# A nanobody against sunflower AP10, change by change

The surface covered by this nanobody was mostly helical, a patch of leucines and small side chains mixed with polar and positively charged ones. It belonged to our target, the non-specific lipid-transfer protein AP10 from Helianthus annuus. Every structure and binding outcome here was predicted by computer, and none was measured in an experiment.

Here is the target: ITCNDVTGNLTPCLPYLRSGGKPTPACCAGAKKLLGATRTQADRRTACKCAKTAAPQLKVRPDMASSLPGKCGISTSIPINPNVNCNTIP

And here is the starting nanobody: QLQLQESGPGLVKPSETLSLTCTVSGGSDFFVGSWLGWIRQPPGKGLEWIGHIFYGVYPDYNPSLENRVTISVDTSKNQFSLKLSSVTAADTAVYYCARRRFSDGTGGLEIVRGQGTLVTVSS

Backbone model:
Amino acid sequence: ITCNDVTGNLTPCLPYLRSGGKPTPACCAGAKKLLGATRTQADRRTACKCAKTAAPQLKVRPDMASSLPGKCGISTSIPINPNVNCNTIP
Amino acid sequence: QLQLQESGPGLVKPSETLSLTCTVSGGSDFFVGSWLGWIRQPPGKGLEWIGHIFYGVYPDYNPSLENRVTISVDTSKNQFSLKLSSVTAADTAVYYCARRRFSDGTGGLEIVRGQGTLVTVSS
């Protein structure tokens, strides 16, 4: 997985991530596709690092990012916050 | 090898709109996964970030300029542009266009910048 894969799958989520509201079906589909594409620990850590680098540059709201899995019906135990240590993700 | 070139008038009258175009050559889909932006350097001062547009659709602007700046992309011409309205002498600077993207790794960023173009605001 590459950072281009991560940002490409989550690009439809940017209006929600930047401004709030409800994620679109395209956003949720991209999030689900990214989850399915990150099957190894290495993939999940890479995706974490990519997201962590991109989020401040895209003015992503941390509260919207942490809420996204729930709003899309995605079950995950991975913490989604700007202070996560990506090397600790299982 | 991707290259960026600024173009536009070098002299703009006060109160008018500064308009610059950046032409991208040496690649396709130049906006994909990319921050396309503008920076400037007033004489004797440091670089100032003006703004960028991500993926061709998500702009972010320097708060000190945001009410006067628009950045847009023309994918059919491989170009992106800067419009800065209501200019004053304080807007005299060398203007650079730039492209930032991930370097196809685990979070490294690469930047390509144009050579710059001087814009003078004067009567």

Numbering runs sequentially along each chain, with no antibody scheme. Residues are the binder's unless I assign them to the target.

At the start, W35 in CDR1 rested against target Q57 and L58. In CDR2, F54, Y55 and Y58 together covered target T7, T11, L14, P15 and L58, while D60 formed salt bridges with target R18 and K59. In CDR3, R100 hydrogen-bonded to target Q57, F102 lay on target C3, T53 and A54, and L109 met target T53. Each round was built on, and compared with, the best design so far, which I'll call the working design.

## Round 1: Y55H+Y58F

Predicted binding after Y55H+Y58F improved. In CDR2, histidine kept the tyrosine's contact with target T11. Position 58 lost its hydroxyl, along with its hydrogen bond and packing at target T11, and the ring now lay against target L14, P15 and R18. A less polar ring may have suited that patch, though I can't credit either change separately. Both were carried forward.

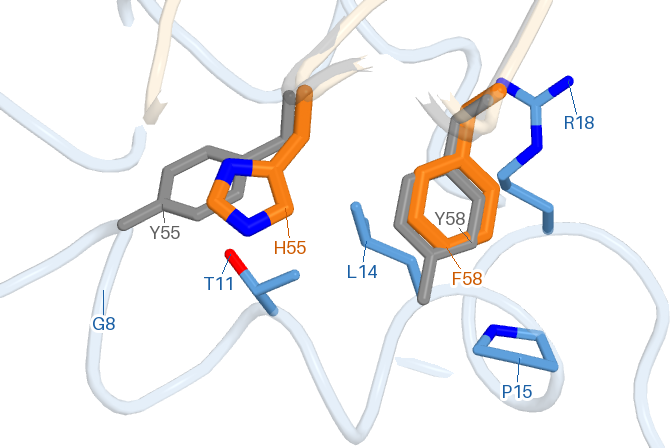
Y58F and Y55H beside target T11, L14, P15 and R18, with old side chains gray, new ones orange and target residues blue. The close-ups each come from a single predicted structure, whose polar contacts are dashed; a bond that most other predictions lack is treated as absent in the text.

## Round 2: H55G+R100S+F102P

H55G+R100S+F102P made modelled binding weaker. Glycine let go of target T11, and serine lost the hydrogen bond to target Q57. Where F102 had covered target C3, T7, T53 and A54, proline reached only C3 and T53. Contacts gained elsewhere, such as D104 against target T2, apparently did not compensate, and the working design stayed.

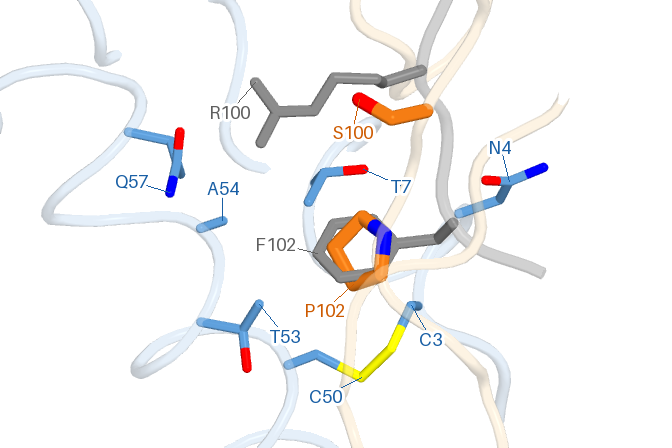
F102P and R100S with target C3, T7, T53, A54 and Q57.

## Round 3: W35V

With W35V, binding was expected to be comparable. The CDR1 tryptophan had leaned on target Q57 and L58, whereas the much smaller valine only grazed L58. H55 also left target T11, but F54 picked up target T7 and F102 reached target Q57, perhaps offsetting the losses. The change was not kept.

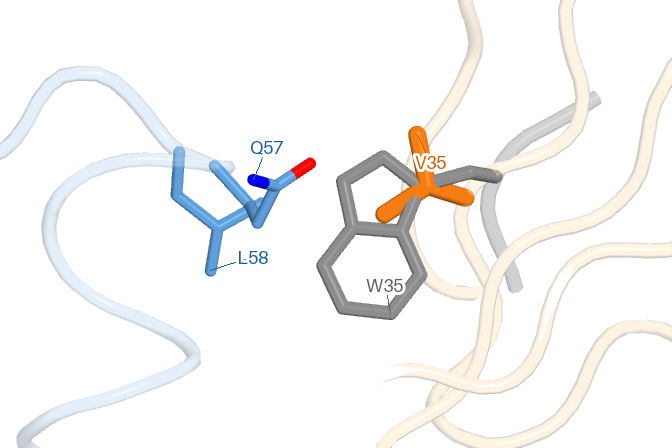
W35V next to target Q57 and L58.

## Round 4: H52Y+R100H+F102Q

The short version for H52Y+R100H+F102Q: far worse predicted binding. Beforehand, H52 in CDR2 had brushed target Q57, R100 had hydrogen-bonded to it, and F102 had covered the patch around target C3 and A54. The variant could not be placed reliably, so I have no new contacts to describe. Putting a polar amide on that largely nonpolar patch was one plausible cost. All three changes were dropped.

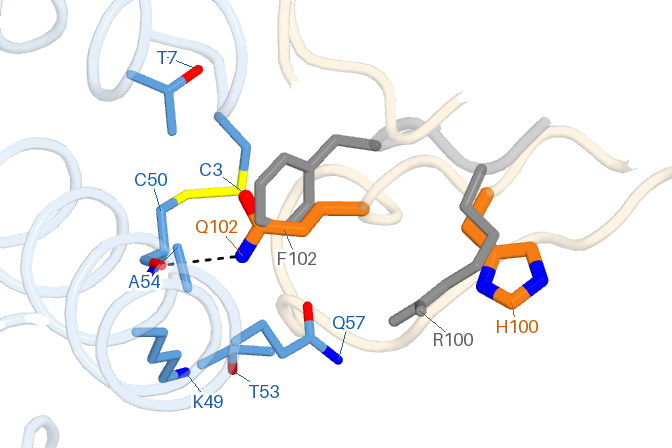
F102Q and R100H near target C3, T7, T53, A54 and Q57.

## Round 5: D60W+G107S

D60W+G107S, applied to the working design, yielded a far looser binder in the prediction. D60 had paired with target R18 and K59, while G107 in CDR3 had skimmed target C3 and T53. No trustworthy complex emerged. Bulky, neutral tryptophan cannot form salt bridges, which may explain the result, although the serine could also have crowded its loop. Neither was retained.

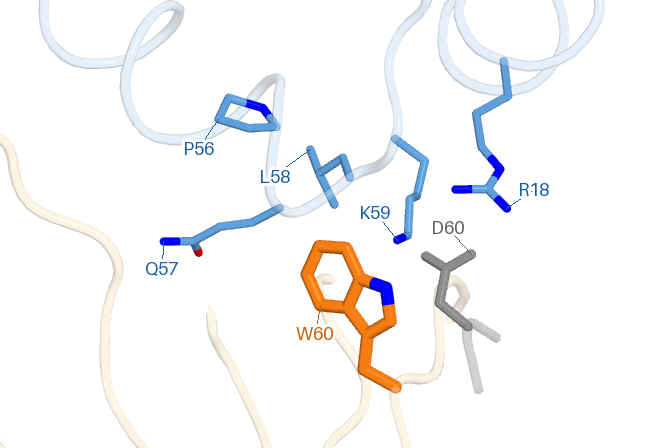
D60W alongside target R18, Q57, L58 and K59.

## Round 6: F58Y+D60S

Computed binding after F58Y+D60S was sharply reduced, and the binder's placement became uncertain. F58 had covered target L14, P15 and R18, close to the salt bridges of D60. Tyrosine at 58 had allowed a defined interface in the starting design, so my suspicion fell mainly on the missing negative charge at 60. The pair was set aside.

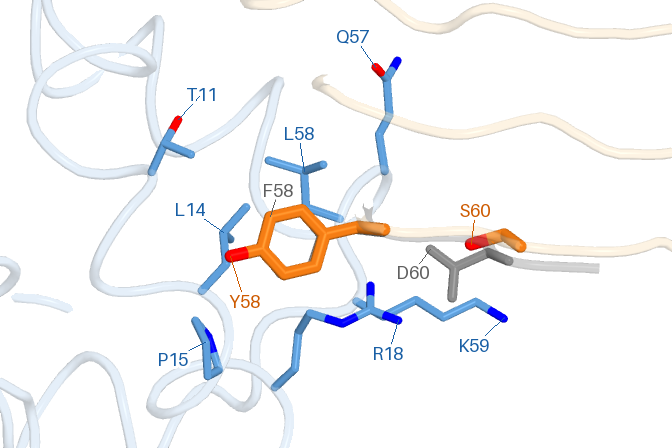
F58Y and D60S with target L14, P15, R18 and K59.

## Round 7: F58L+R100G

F58L+R100G made predicted binding much weaker. It removed the aromatic ring from target L14, P15 and R18, and the side chain that had reached target Q57. Leucine may have covered too little surface, or glycine may have loosened CDR3. Without a dependable structure, the cause stayed open, and the working design was unchanged.

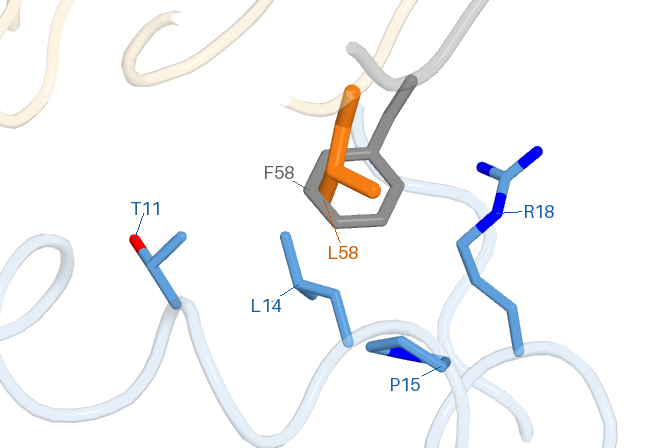
F58L beside target T11, L14, P15 and R18.

## Round 8: D60E+Y61Q+G105S

With D60E+Y61Q+G105S, binding was expected to be about the same. Glutamate preserved the salt bridges to target R18 and K59, suggesting that charge mattered more than length at 60. Position 61 had no lasting contact before or after, and 105 lost a faint touch on target C3. Elsewhere, D104 gained a hydrogen bond to target N4, while F58 slipped off target R18. Nothing was carried forward.

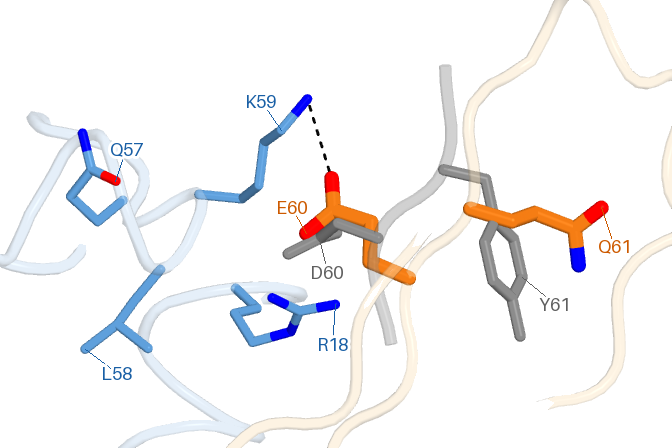
D60E and Y61Q near target R18, Q57, L58 and K59.

## Round 9: G33N+H55G+R100S

G33N+H55G+R100S yielded a binder predicted to be tighter. In CDR1, where glycine had made no stable contact, asparagine hydrogen-bonded to target T7 and to the backbone of target N4 and G8. W35 also gained a hydrogen bond to the backbone of target Q57. Positions 55 and 100 gave up target T11 and Q57, as in round 2, but this time F102 was intact. An amide can both donate and accept hydrogen bonds, so N33 plausibly helped, though it was not tested alone. This became the working design.

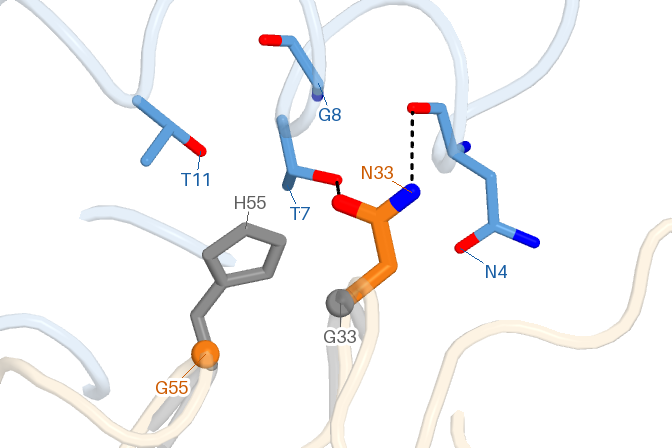
G33N and H55G with target N4, T7, G8 and T11.

## Round 10: G55H+S100Q

Modelled binding after G55H+S100Q was essentially unchanged. Two previously idle positions engaged, with histidine against target T11 and glutamine hydrogen-bonded to target Q57. Meanwhile, N33 lost its hydrogen bonds to target N4, T7 and G8. The gains and losses may have cancelled, and the pair was not adopted.

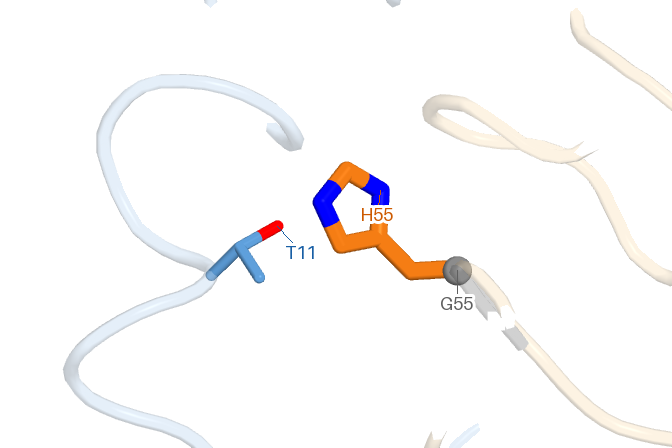
G55H next to target T11.

## Round 11: N33M+W35V+R101Q

N33M+W35V+R101Q made computed binding far weaker, leaving no credible arrangement of the complex. Methionine lacked the amide with which N33 had engaged target N4, T7 and G8. Valine removed the ring from target Q57 and L58, while R101 in CDR3 had only brushed target N4. W35V had been tolerated in round 3, so I suspected the other changes or the combination. All were discarded.

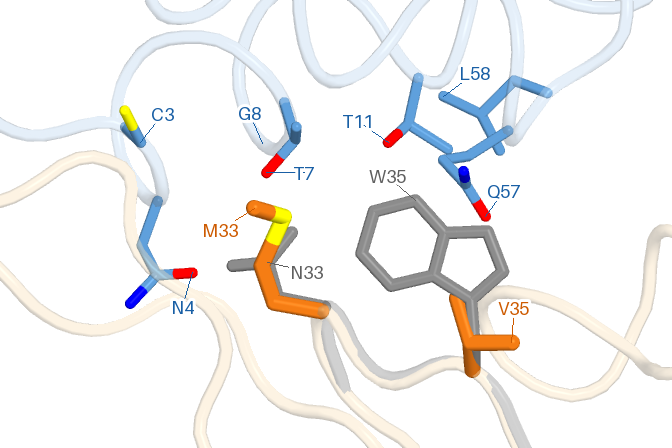
N33M and W35V, overlaid on the earlier design's pose, near target N4, T7, G8, Q57 and L58.

## Round 12: G55H

The short version for G55H: likely no change in predicted binding. Histidine reached target T11, which glycine had not, and N33 again lost its hydrogen bonds. This time the trade could be traced to position 55 alone, suggesting that the two side chains competed for the same stretch of target helix. Glycine stayed.

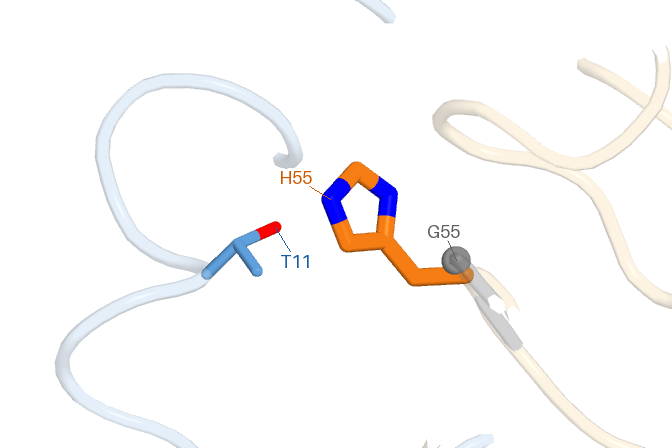
G55H shown with target T11.

## Round 13: F58T

F58T, applied on its own, yielded a much looser binder in the model. Threonine still met target R18 but lost target L14 and P15, and W35 lost its hydrogen bond to the backbone of target Q57. I inferred that a short, polar side chain could not replace a broad ring over that nonpolar surface. The working design kept F58.

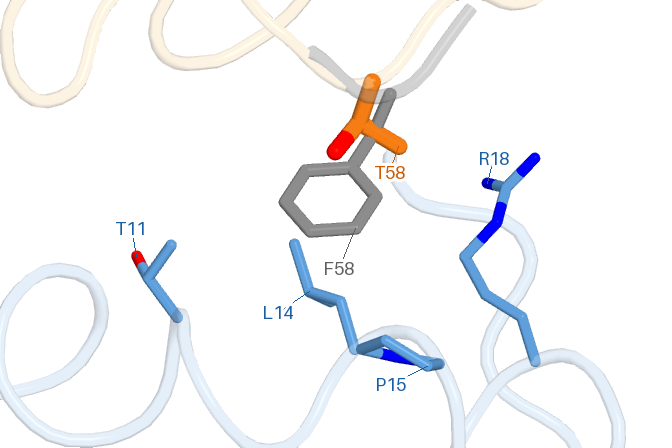
F58T alongside target T11, L14, P15 and R18.

## Round 14: S100Q

With S100Q, binding was expected to be comparable. Serine in CDR3 had held no steady contact, and the longer glutamine reached target Q57 with a hydrogen bond. That contact brought no clear benefit in this setting, and the change was not taken up.

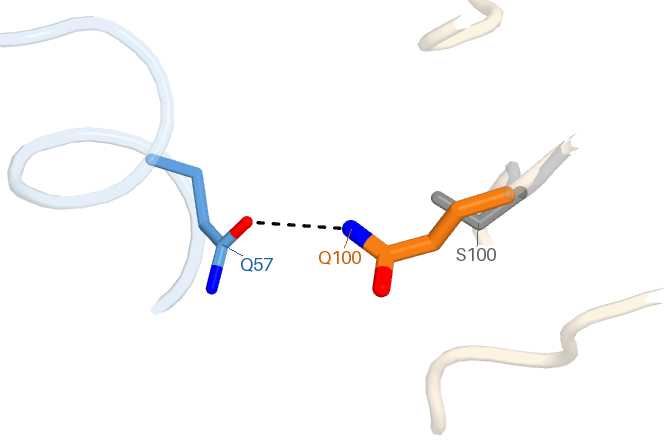
S100Q beside target Q57.

## Round 15: G105D

G105D yielded a tighter predicted binder. Neither glycine nor aspartate at this CDR3 position touched the target consistently, so the contacts did not explain the result. Aspartate might have restrained the loop or supplied a favorable charge at a distance, but that is conjecture. D105 joined the working design.

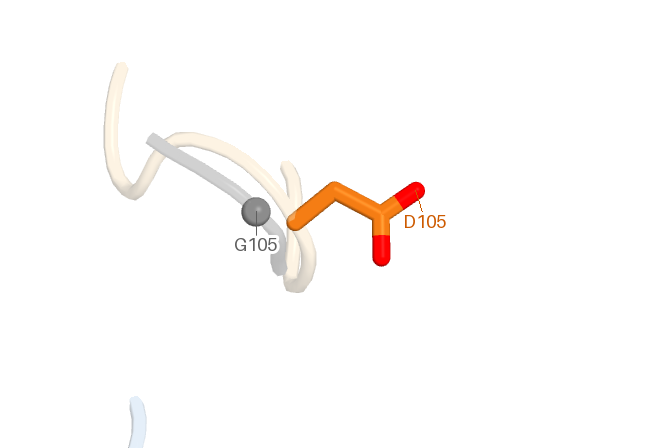
G105D, with no target residue near enough to be drawn.

## Round 16: S100Q

Predicted binding after S100Q, now alongside D105, improved. Glutamine again made the hydrogen bond to target Q57 that serine lacked. That was the same contact as in round 14, so it could not account for the different outcome. Perhaps D105 held the loop in a shape that made the bond more useful. Q100 was carried forward.

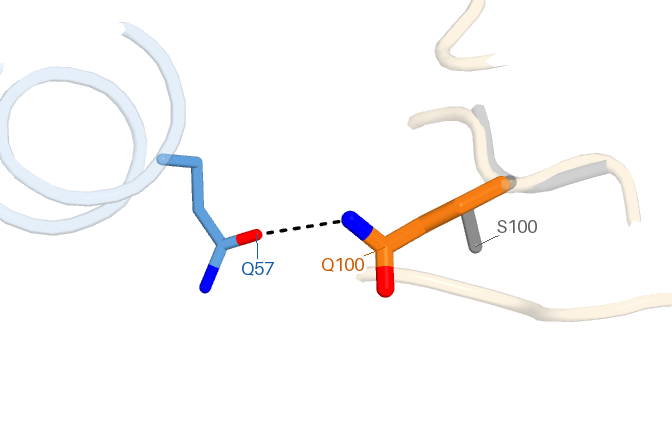
S100Q shown with target Q57.

## Round 17: N33H+H52S+F58D

N33H+H52S+F58D made modelled binding much weaker. N33 had hydrogen-bonded to target N4, T7 and G8, H52 had grazed target Q57, and F58 had covered target L14, P15 and R18. The variant found no convincing position on the target. A charge facing leucine and proline was a likely penalty, consistent with round 13, though the other changes may have contributed. None was kept.

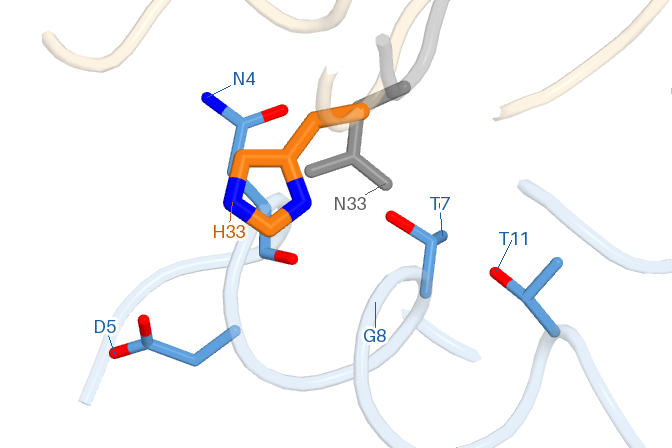
N33H near target N4, D5, T7, G8 and T11.

## The resulting design: G33N+Y55G+Y58F+R100Q+G105D

The best design overall came from round 16. It was predicted to bind far better than the start, and its interface was modelled with confidence.

Here is its sequence: QLQLQESGPGLVKPSETLSLTCTVSGGSDFFVNSWLGWIRQPPGKGLEWIGHIFGGVFPDYNPSLENRVTISVDTSKNQFSLKLSSVTAADTAVYYCARQRFSDDTGGLEIVRGQGTLVTVSS

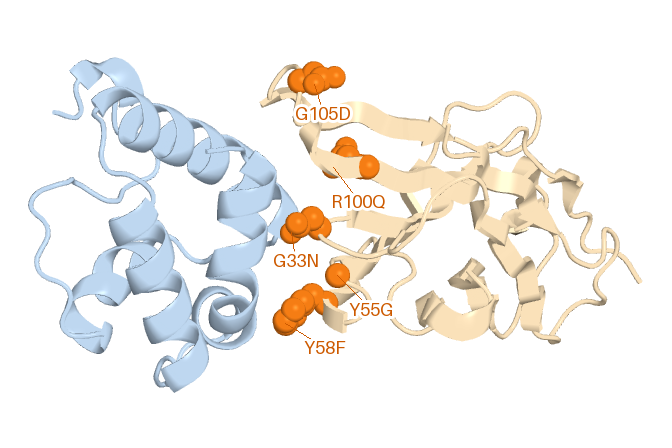
The whole final complex, with the target pale blue, the binder pale orange and the side chains that differ from the start as orange spheres.

## What AP10 wants from a binder

So what did the predictions favor? In CDR2, they favored phenylalanine at 58 over target L14, P15 and R18, with F54 nearby on target L14 and L58. They also favored an acid at 60 facing target R18 and K59, where aspartate and glutamate both appeared to serve.

In CDR1, the preferred design placed asparagine at 33 against target N4, T7 and G8. Its hydrogen bonds held with glycine at 55, while histidine there was an even trade. W35 covered target Q57 and L58, although valine was tolerated in an earlier design.

In CDR3, the predictions favored keeping F102 on target C3, T7, T53 and A54, supported by R101 and D104 at target N4 and by L109 at target T53 and Q57. Aspartate at 105 helped without a direct contact, and glutamine at 100, reaching target Q57, beat serine only once that aspartate was present.

The clearest thing to avoid was a small, polar residue at 58. Variants that removed the charge at 60, the ring at 102 or the newly placed amide at 33 were also predicted to bind worse, but each carried other changes, so those warnings are less certain.